Q: The target is a bacterial DUF302 domain-containing protein: MIDVPSPFSVPDTMARLESILKEKGLTIFARVDHSGEAEKAGLQIRPTQLLIFGSPKGGTPLMVATPSVAIDLPLKALVWEDERGKVRISYNAPEYLQQRHSFPFDFLKNIAGAGTLIQKAVE

The starting design is a nanobody: EVQVVESGGGLVQPGGSLRLSCAASGFLFLDDDFPVAWYRQAPGNQHERVAIIIGGSSGHYRDSVKGRFTISRDNAKNTGYLQMNSLKSEDTAVYYCATGEFNFKDDDDDEDYWGQGTQVTVSS

The two are predicted to dock like this:
């Protein structure tokens, strides 16, 4: 898992990341507001949101080659605040997914660009 | 208008090193939107990607070259590089550089531009 520090709040980091992903042609499939859902249930956790994003053009060839990878697609980025108030973006390394599912290296490029976009969101 | 030219190939003994260069032209600069990939093709085999660098991130490597090859780029010189160390006879191939604009909006391959290749021969 790769962690990227953010100087912005969880909501602002989410908005910046979503904007960059859309600009590059990625689809935002879902947002999961873990801390908001916890609050609805009468529970409290620090701000925690999940962004689910991807592209059928990148993901479909990978799933055709290695169907099990679909459990980890679309890609996900977690934006969360730690106990010290630091905001981070956490996501699965492309090499971790490759190792987990044993998909051919030639397909790694289909998912490897996310890290560059995540870095741009916090700059 | 975009041209890609590889250089730096040659004959080297096993255990030796070579540094390949990939000079791009026709763009203002190789930047985050233009990945650089290195492929190789031995006689009778298909092309295989051995390394790719996307944006300013670390390079990604095929297992057979990981730890021996290092991909890098110098955007100011509009050039990509492949440092090849601890070369083995199985690394003998024509090496190609490929690049193209990277985004998810288009159907176009992000490897639209290929060089003519540079021969690497690892032999005692």
């Amino acid at each position: 898992m790769i962690d990227v520090p953010s100087p912005f709040s969880v909501p602002d980091t989410m908005a910046r990341l979503e904007s960059i992903l859309k600009e590059k042609g990625l689809t935002i499939f879902a947002r999961v507001d873990h801390s908001g859902e916890a609050e609805k249930a009468g529970l409290q956790i620090r701000p925690t949101q999940l962004l689910i994003f991807g592209s059928p053009k990148g993901g479909t060839p990978l799933m055709v080659a290695t169907p099990s990878v679909a459990i980890d697609l679309p890609l996900k980025a977690l934006v969360w605040e730690d106990e010290r108030g630091k905001v981070r973006i956490s996501y699965n390394a492309p090499e971790y997914l490759q190792q987990r599912h044993s998909f051919p290296f030639d397909f790694l490029k289909n998912i490897a660009g996310a890290g560059t976009l995540i870095q741009k969101a916090v700059e | 208008e975009v041209q890609v030219v590889e250089s730096g190939g040659g004959l080297v003994q096993p255990g030796g090193s070579l540094r390949l260069s990939c000079a791009a032209s026709g763009f203002l600069f190789l930047d985050d939107d233009f990945p650089v990939a290195w492929y190789r093709q031995a006689p009778g085999n298909q092309h295989e990607r051995v390394a790719i660098i996307i944006g300013g991130s670390s390079g990604h490597y095929r297992d057979s070259v990981k730890g021996r090859f290092t991909i890098s780029r110098d955007n100011a010189k509009n050039t990509g590089y492949l440092q090849m160390n601890s070369l083995k006879s199985e690394d003998t191939a024509v090496y190609y550089c490929a690049t193209g604009e990277f985004n998810f909006k288009d159907d176009d391959d992000d490897e639209d531009y290929w060089g003519q290749g540079t021969q690497v021969t690892v032999s005692s």

How does it sit?

A: Numbering runs sequentially along each chain, not by an antibody scheme. The binder's CDR3 lays F104 and K105 around the target's K24 and the adjoining loop, while D33 of CDR1 forms a salt bridge with that lysine. CDR2 and the framework residues R49 and R62 cover a helical stretch of the target from F105 to T116. All structures and changes in binding here are predictions, not measurements.

Q: What do G55→H in CDR2 and N103→W in CDR3 do?

A: They are expected to hurt. The original residues only graze target T116 and K24, respectively. Larger rings may not fit there, but the mutant cannot be placed reliably, so the cause is uncertain.

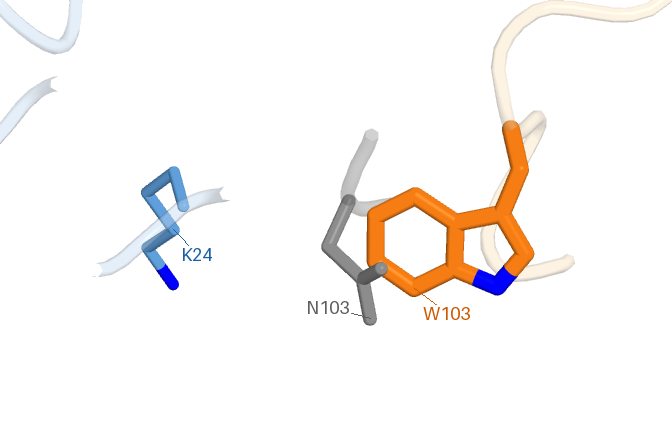
N103→W near target K24, overlaid on the earlier pose, with the old side chain gray, the new one orange and target residues blue. Only one of the repeated predictions is pictured each time, with dashes for its possible hydrogen bonds; the description keeps to bonds found in a majority of the models.

Q: What about D33→I with F104→M?

A: This pair is also expected to hurt. Isoleucine rests against target T116 and K120 but cannot form the salt bridge to K24. Methionine keeps target L26 and reaches toward I111, giving up the backbone hydrogen bond to K24. The new nonpolar contacts apparently do not repay the lost polar ones.

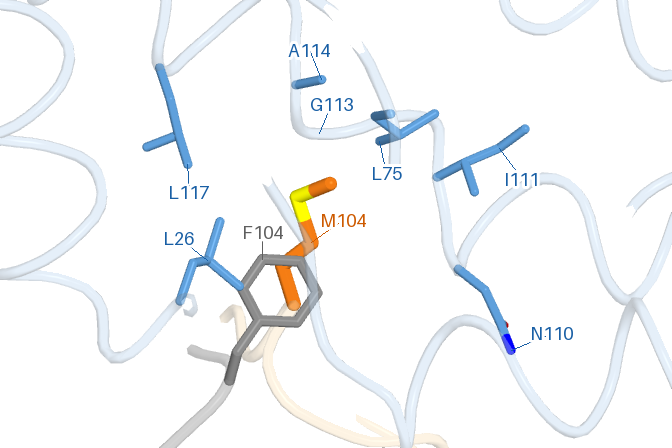
F104→M among target L26, I111, G113 and A114.

Q: And D33→S with S57→G?

A: The mutant is expected to hurt binding. Serine 33 merely brushes target K24, and glycine 57 loses a faint contact with T116. The missing charge pair is a plausible cause, though it is not isolated.

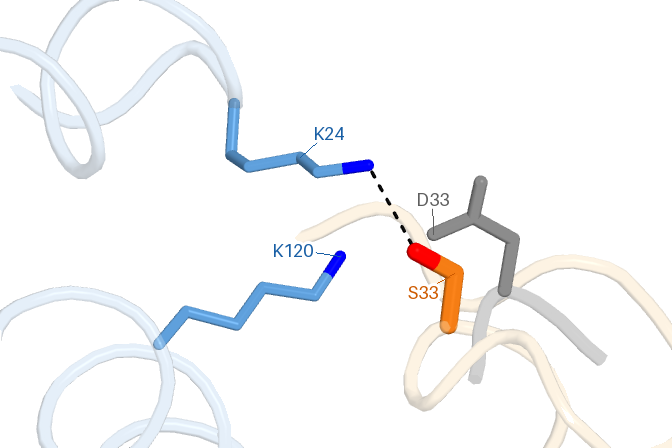
D33→S beside target K24 and K120.

Q: Suppose S57→G comes with F104→H?

A: That is expected to hurt badly. Phenylalanine lies against target G25, L26 and S55, and the more polar histidine may suit that patch less. No dependable pose is available to confirm this.

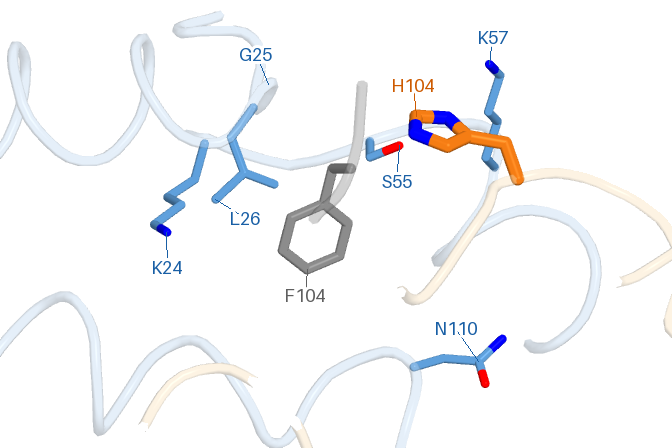
F104→H overlaid on the earlier pose, near target K24, G25, L26 and S55.

Q: How do H60→L, F102→W and K105→N fare?

A: Predicted binding stays about level, so the start remains the best design so far. Tryptophan adds target K109 to the existing G113 contact. Asparagine trades a hydrogen bond to the target's E23 backbone for bonds to S55 and the G25 backbone. However, leucine cannot keep histidine's hydrogen bond to target E95, and binder D110 loses its salt bridge to K109. Gains and losses may cancel.

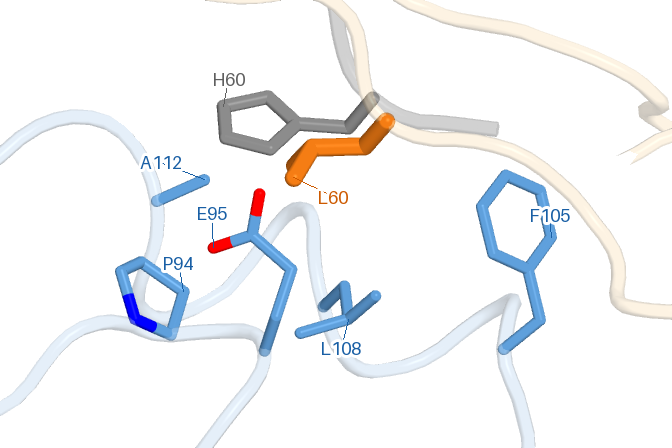
H60→L near target E95, L108 and A112.

Q: What if F102→W and K105→N come with F104→P?

A: Together they are expected to help greatly, and this becomes the best design so far. W102 lies against target K109 and G113, hydrogen-bonds to the K109 backbone, and bonds through its own backbone to K24. N105 again bonds to target G25 and S55. P104 rests on target K24 and L26, with the backbone hydrogen bond at this position moving from K24 to S55. Binder E101 takes over K24 from D33, which now pairs with target K120.

Proline restricts the backbone and may hold CDR3 in a shape that suits these bonds. It cannot take sole credit, since this mutant also differs from the previous one by retaining H60.

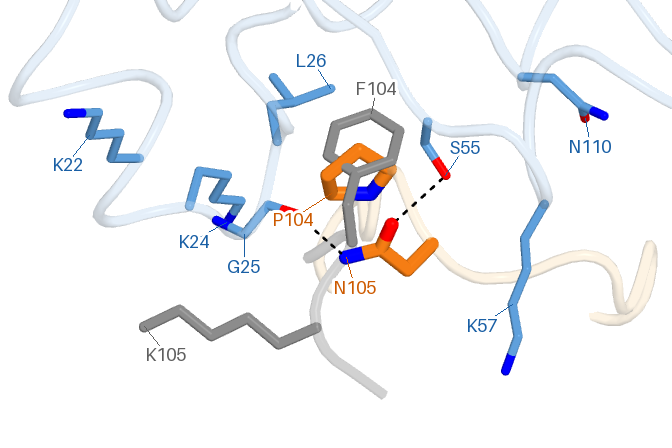
F104→P and K105→N beside target K24, G25, L26 and S55.

Q: From that design, what do G55→N and N105→R do?

A: They are expected to hurt considerably. Position 55 still only skims target T116. Arginine touches target G25 but loses asparagine's hydrogen bonds, suggesting that a short amide fits this loop better than a long, charged chain.

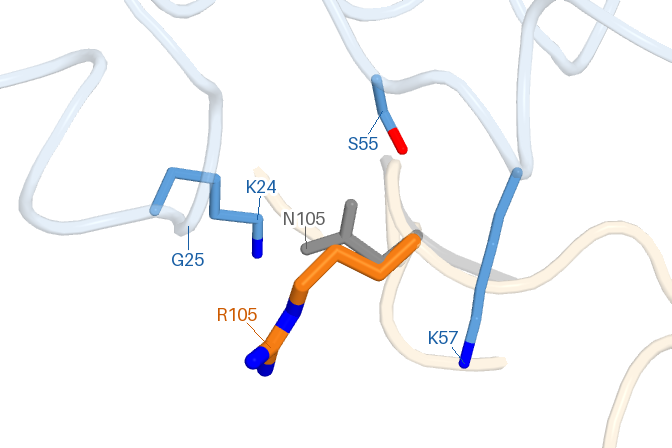
N105→R near target G25, S55 and K57.

Q: And D33→S, W102→N and P104→L?

A: These are expected to hurt a great deal too. Serine drops the salt bridge to target K120, and asparagine makes only glancing contacts where tryptophan was anchored. Leucine reaches target I111, G113 and A114 but lacks proline's backbone bond to S55. Any of these losses could contribute.

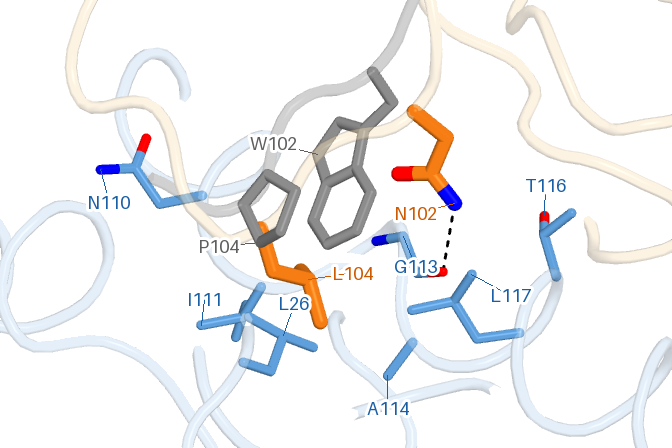
P104→L and W102→N among target L26, I111, G113 and T116.

Q: What of D33→L, H60→R and W102→I?

A: The combination is expected to hurt severely. It replaces side chains that bond to target K120, E95 and K109, respectively. The mutant's placement is too uncertain to say what the new ones do.

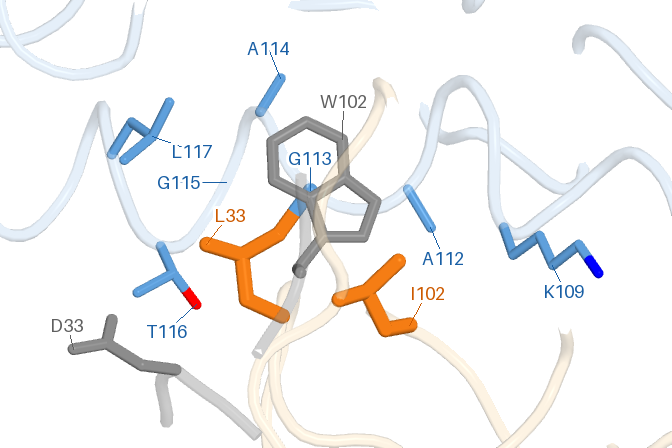
W102→I and D33→L with target K109, G113 and T116.

Q: How about D107→G and D108→G, further along CDR3?

A: They are expected to help, and both join the best design so far. The aspartates hardly engage the target, and the glycines only brush it around N110. Nearby, binder D109 gains a backbone hydrogen bond to target K109. Glycine's flexibility, or reduced repulsion within this acidic run, may let the loop settle.

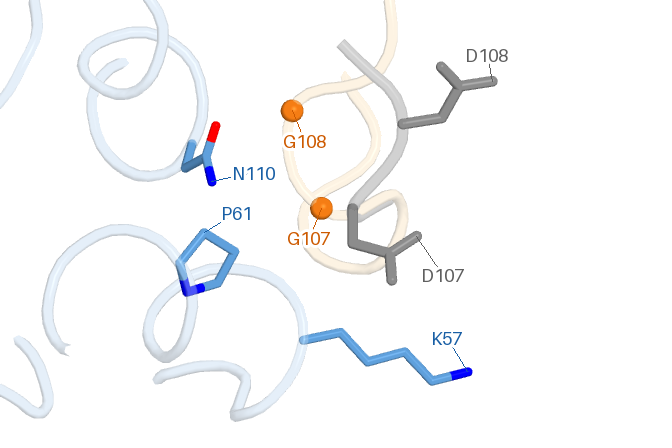
D107→G and D108→G near target K57, P61 and N110.

Q: What follows from W102→Y with G108→L?

A: This mutant is expected to hurt markedly. Tyrosine still hydrogen-bonds to the target backbone, but it no longer lies against K24 or K109, and binder E101 loses its salt bridge to K24. Leucine adds only light contacts. A smaller aromatic ring may be unable to span the site, although losing glycine could matter too.

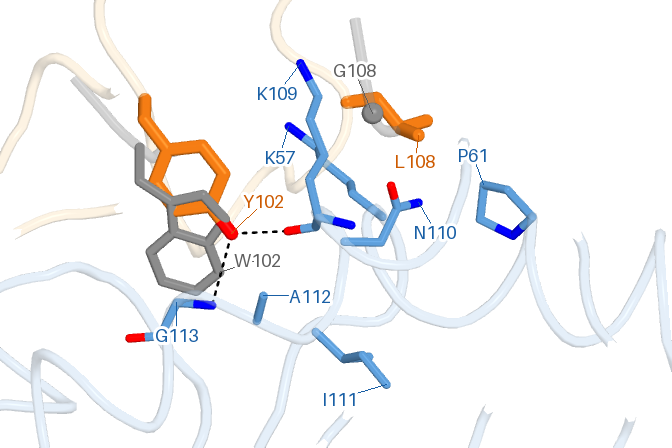
W102→Y and G108→L around target K57, K109, N110 and G113.

Q: And S57→L, S58→G and H60→L in CDR2?

A: Little change is expected, and they are not carried forward. L57 picks up target G115, position 58 stays unengaged, and L60 touches E95 as well as the L108 that histidine meets. Extra nonpolar contact here seems to bring no net gain.

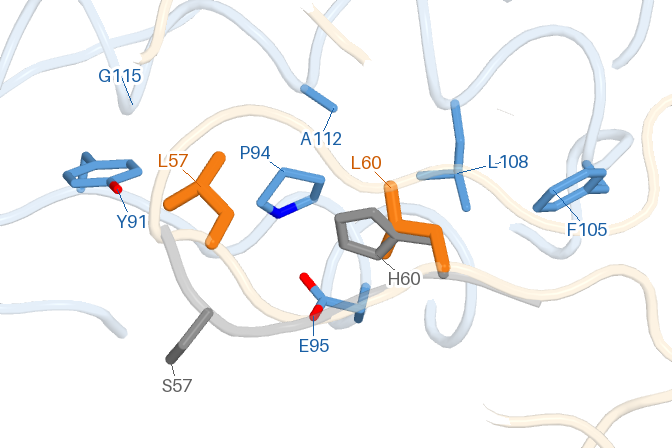
H60→L and S57→L near target E95, L108 and G115.

Q: What about W102→L with G108→N?

A: The pair is expected to hurt greatly. Leucine still touches target K109 but loses K24, G113 and the hydrogen bonds, while asparagine finds target F107. Leucine has neither tryptophan's broad face nor its ring NH, which may explain the cost.

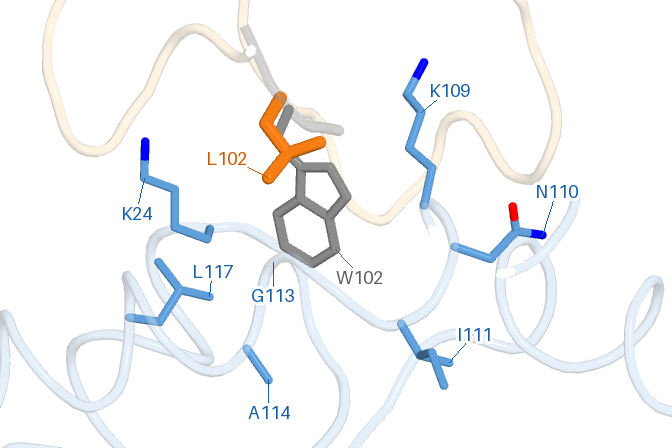
W102→L among target K24, K109 and G113.

Q: How do E101→Q and N105→W compare?

A: They are expected to hurt substantially. Neutral glutamine loses the salt bridge to target K24, which returns to binder D33. The new tryptophan leans on target L26 instead of bonding to G25 and S55. Binder W102 also loses its hydrogen bonds, so the disturbance appears to spread along CDR3.

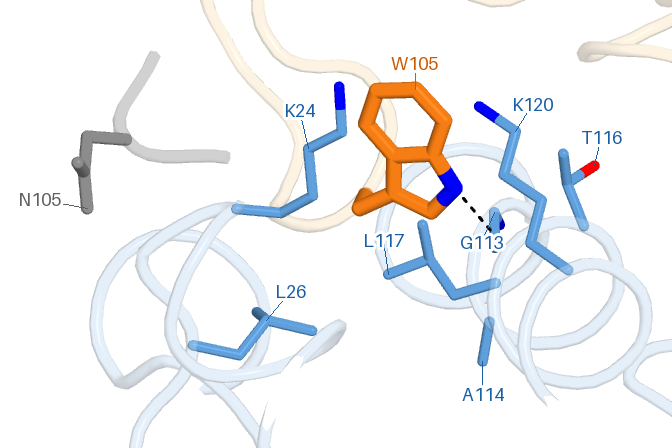
N105→W near target K24 and L26, with the old binder overlaid on the new pose.

Q: And D33→K, I52→W and N105→R?

A: These substitutions are expected to hurt heavily. Reversing the charge at 33 removes the pairing with target K120, and binder E101 parts from K24. Arginine bonds to target S55 through its backbone but lacks asparagine's side-chain bonds. W52 adds target A112 to its K109 contact, apparently without making up the difference.

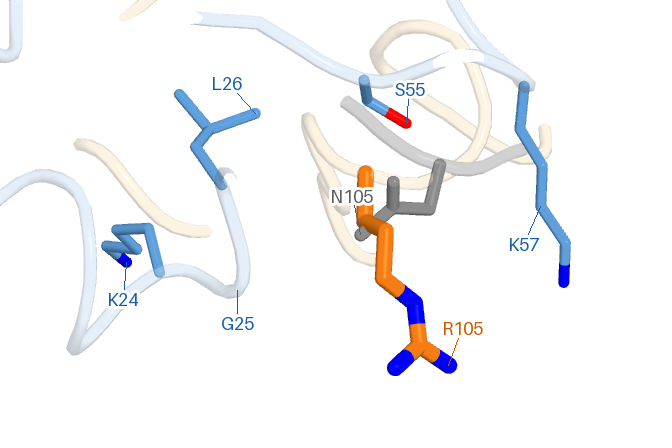
N105→R beside target K24, G25, L26 and S55.

Q: What do F29→L and S57→L do?

A: They are expected to leave binding much as it is, and neither is kept. Position 29 in CDR1 has no lasting target contact either way. L57 again reaches target G115, which serine does not, with no evident benefit.

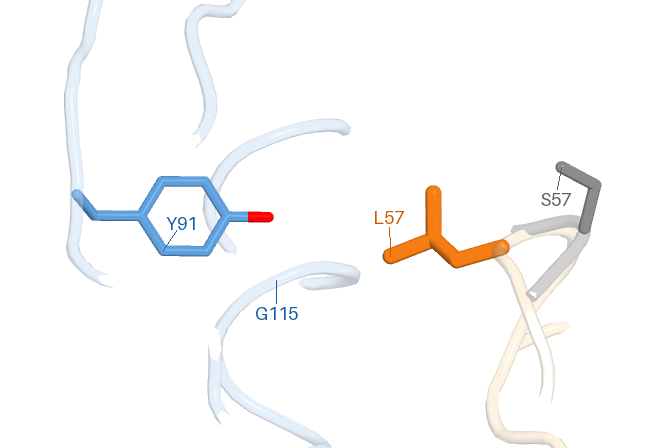
S57→L near target Y91 and G115.

Q: Which design comes out best overall?

A: The one carrying F102→W, F104→P, K105→N, D107→G and D108→G. It is predicted to bind far better than the start, with a confidently modelled interface.

Its sequence is: EVQVVESGGGLVQPGGSLRLSCAASGFLFLDDDFPVAWYRQAPGNQHERVAIIIGGSSGHYRDSVKGRFTISRDNAKNTGYLQMNSLKSEDTAVYYCATGEWNPNDGGDDEDYWGQGTQVTVSS

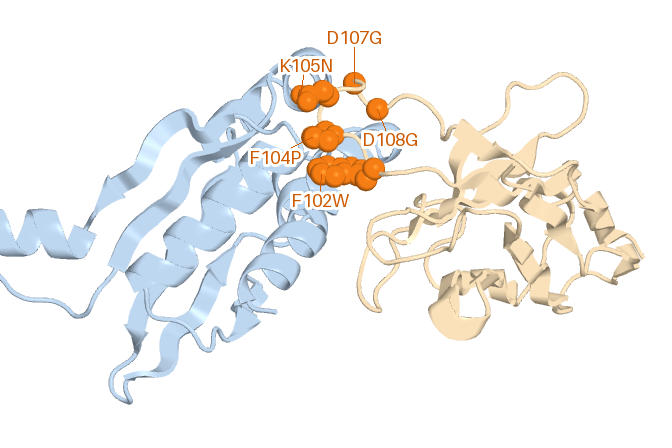
The whole final complex, with the target pale blue, the binder pale orange and side chains that differ from the start as orange spheres.

Q: So what does this target want from a binder?

A: The predictions favor a CDR3 that combines close fit with hydrogen bonds. That means tryptophan at 102 spanning target K24, K109 and G113, proline at 104 against L26, and a short amide at 105 bonding to G25 and S55, with glycines preferred to aspartates at binder positions 107 and 108. Acidic binder residues D33, E101 and E111 meet target K120, K24 and K109, respectively. Binder I52 and I54 supply nonpolar contact around target K109, while R49 and R62 hold target F105 and D106.

The predictions disfavor smaller residues at 102, long or bulky ones at 105, and removing the negative charge at 33 or 101, while leucines at 57 and 60 offer no clear gain. Because the substitutions come in groups, each of these single-position preferences is an inference.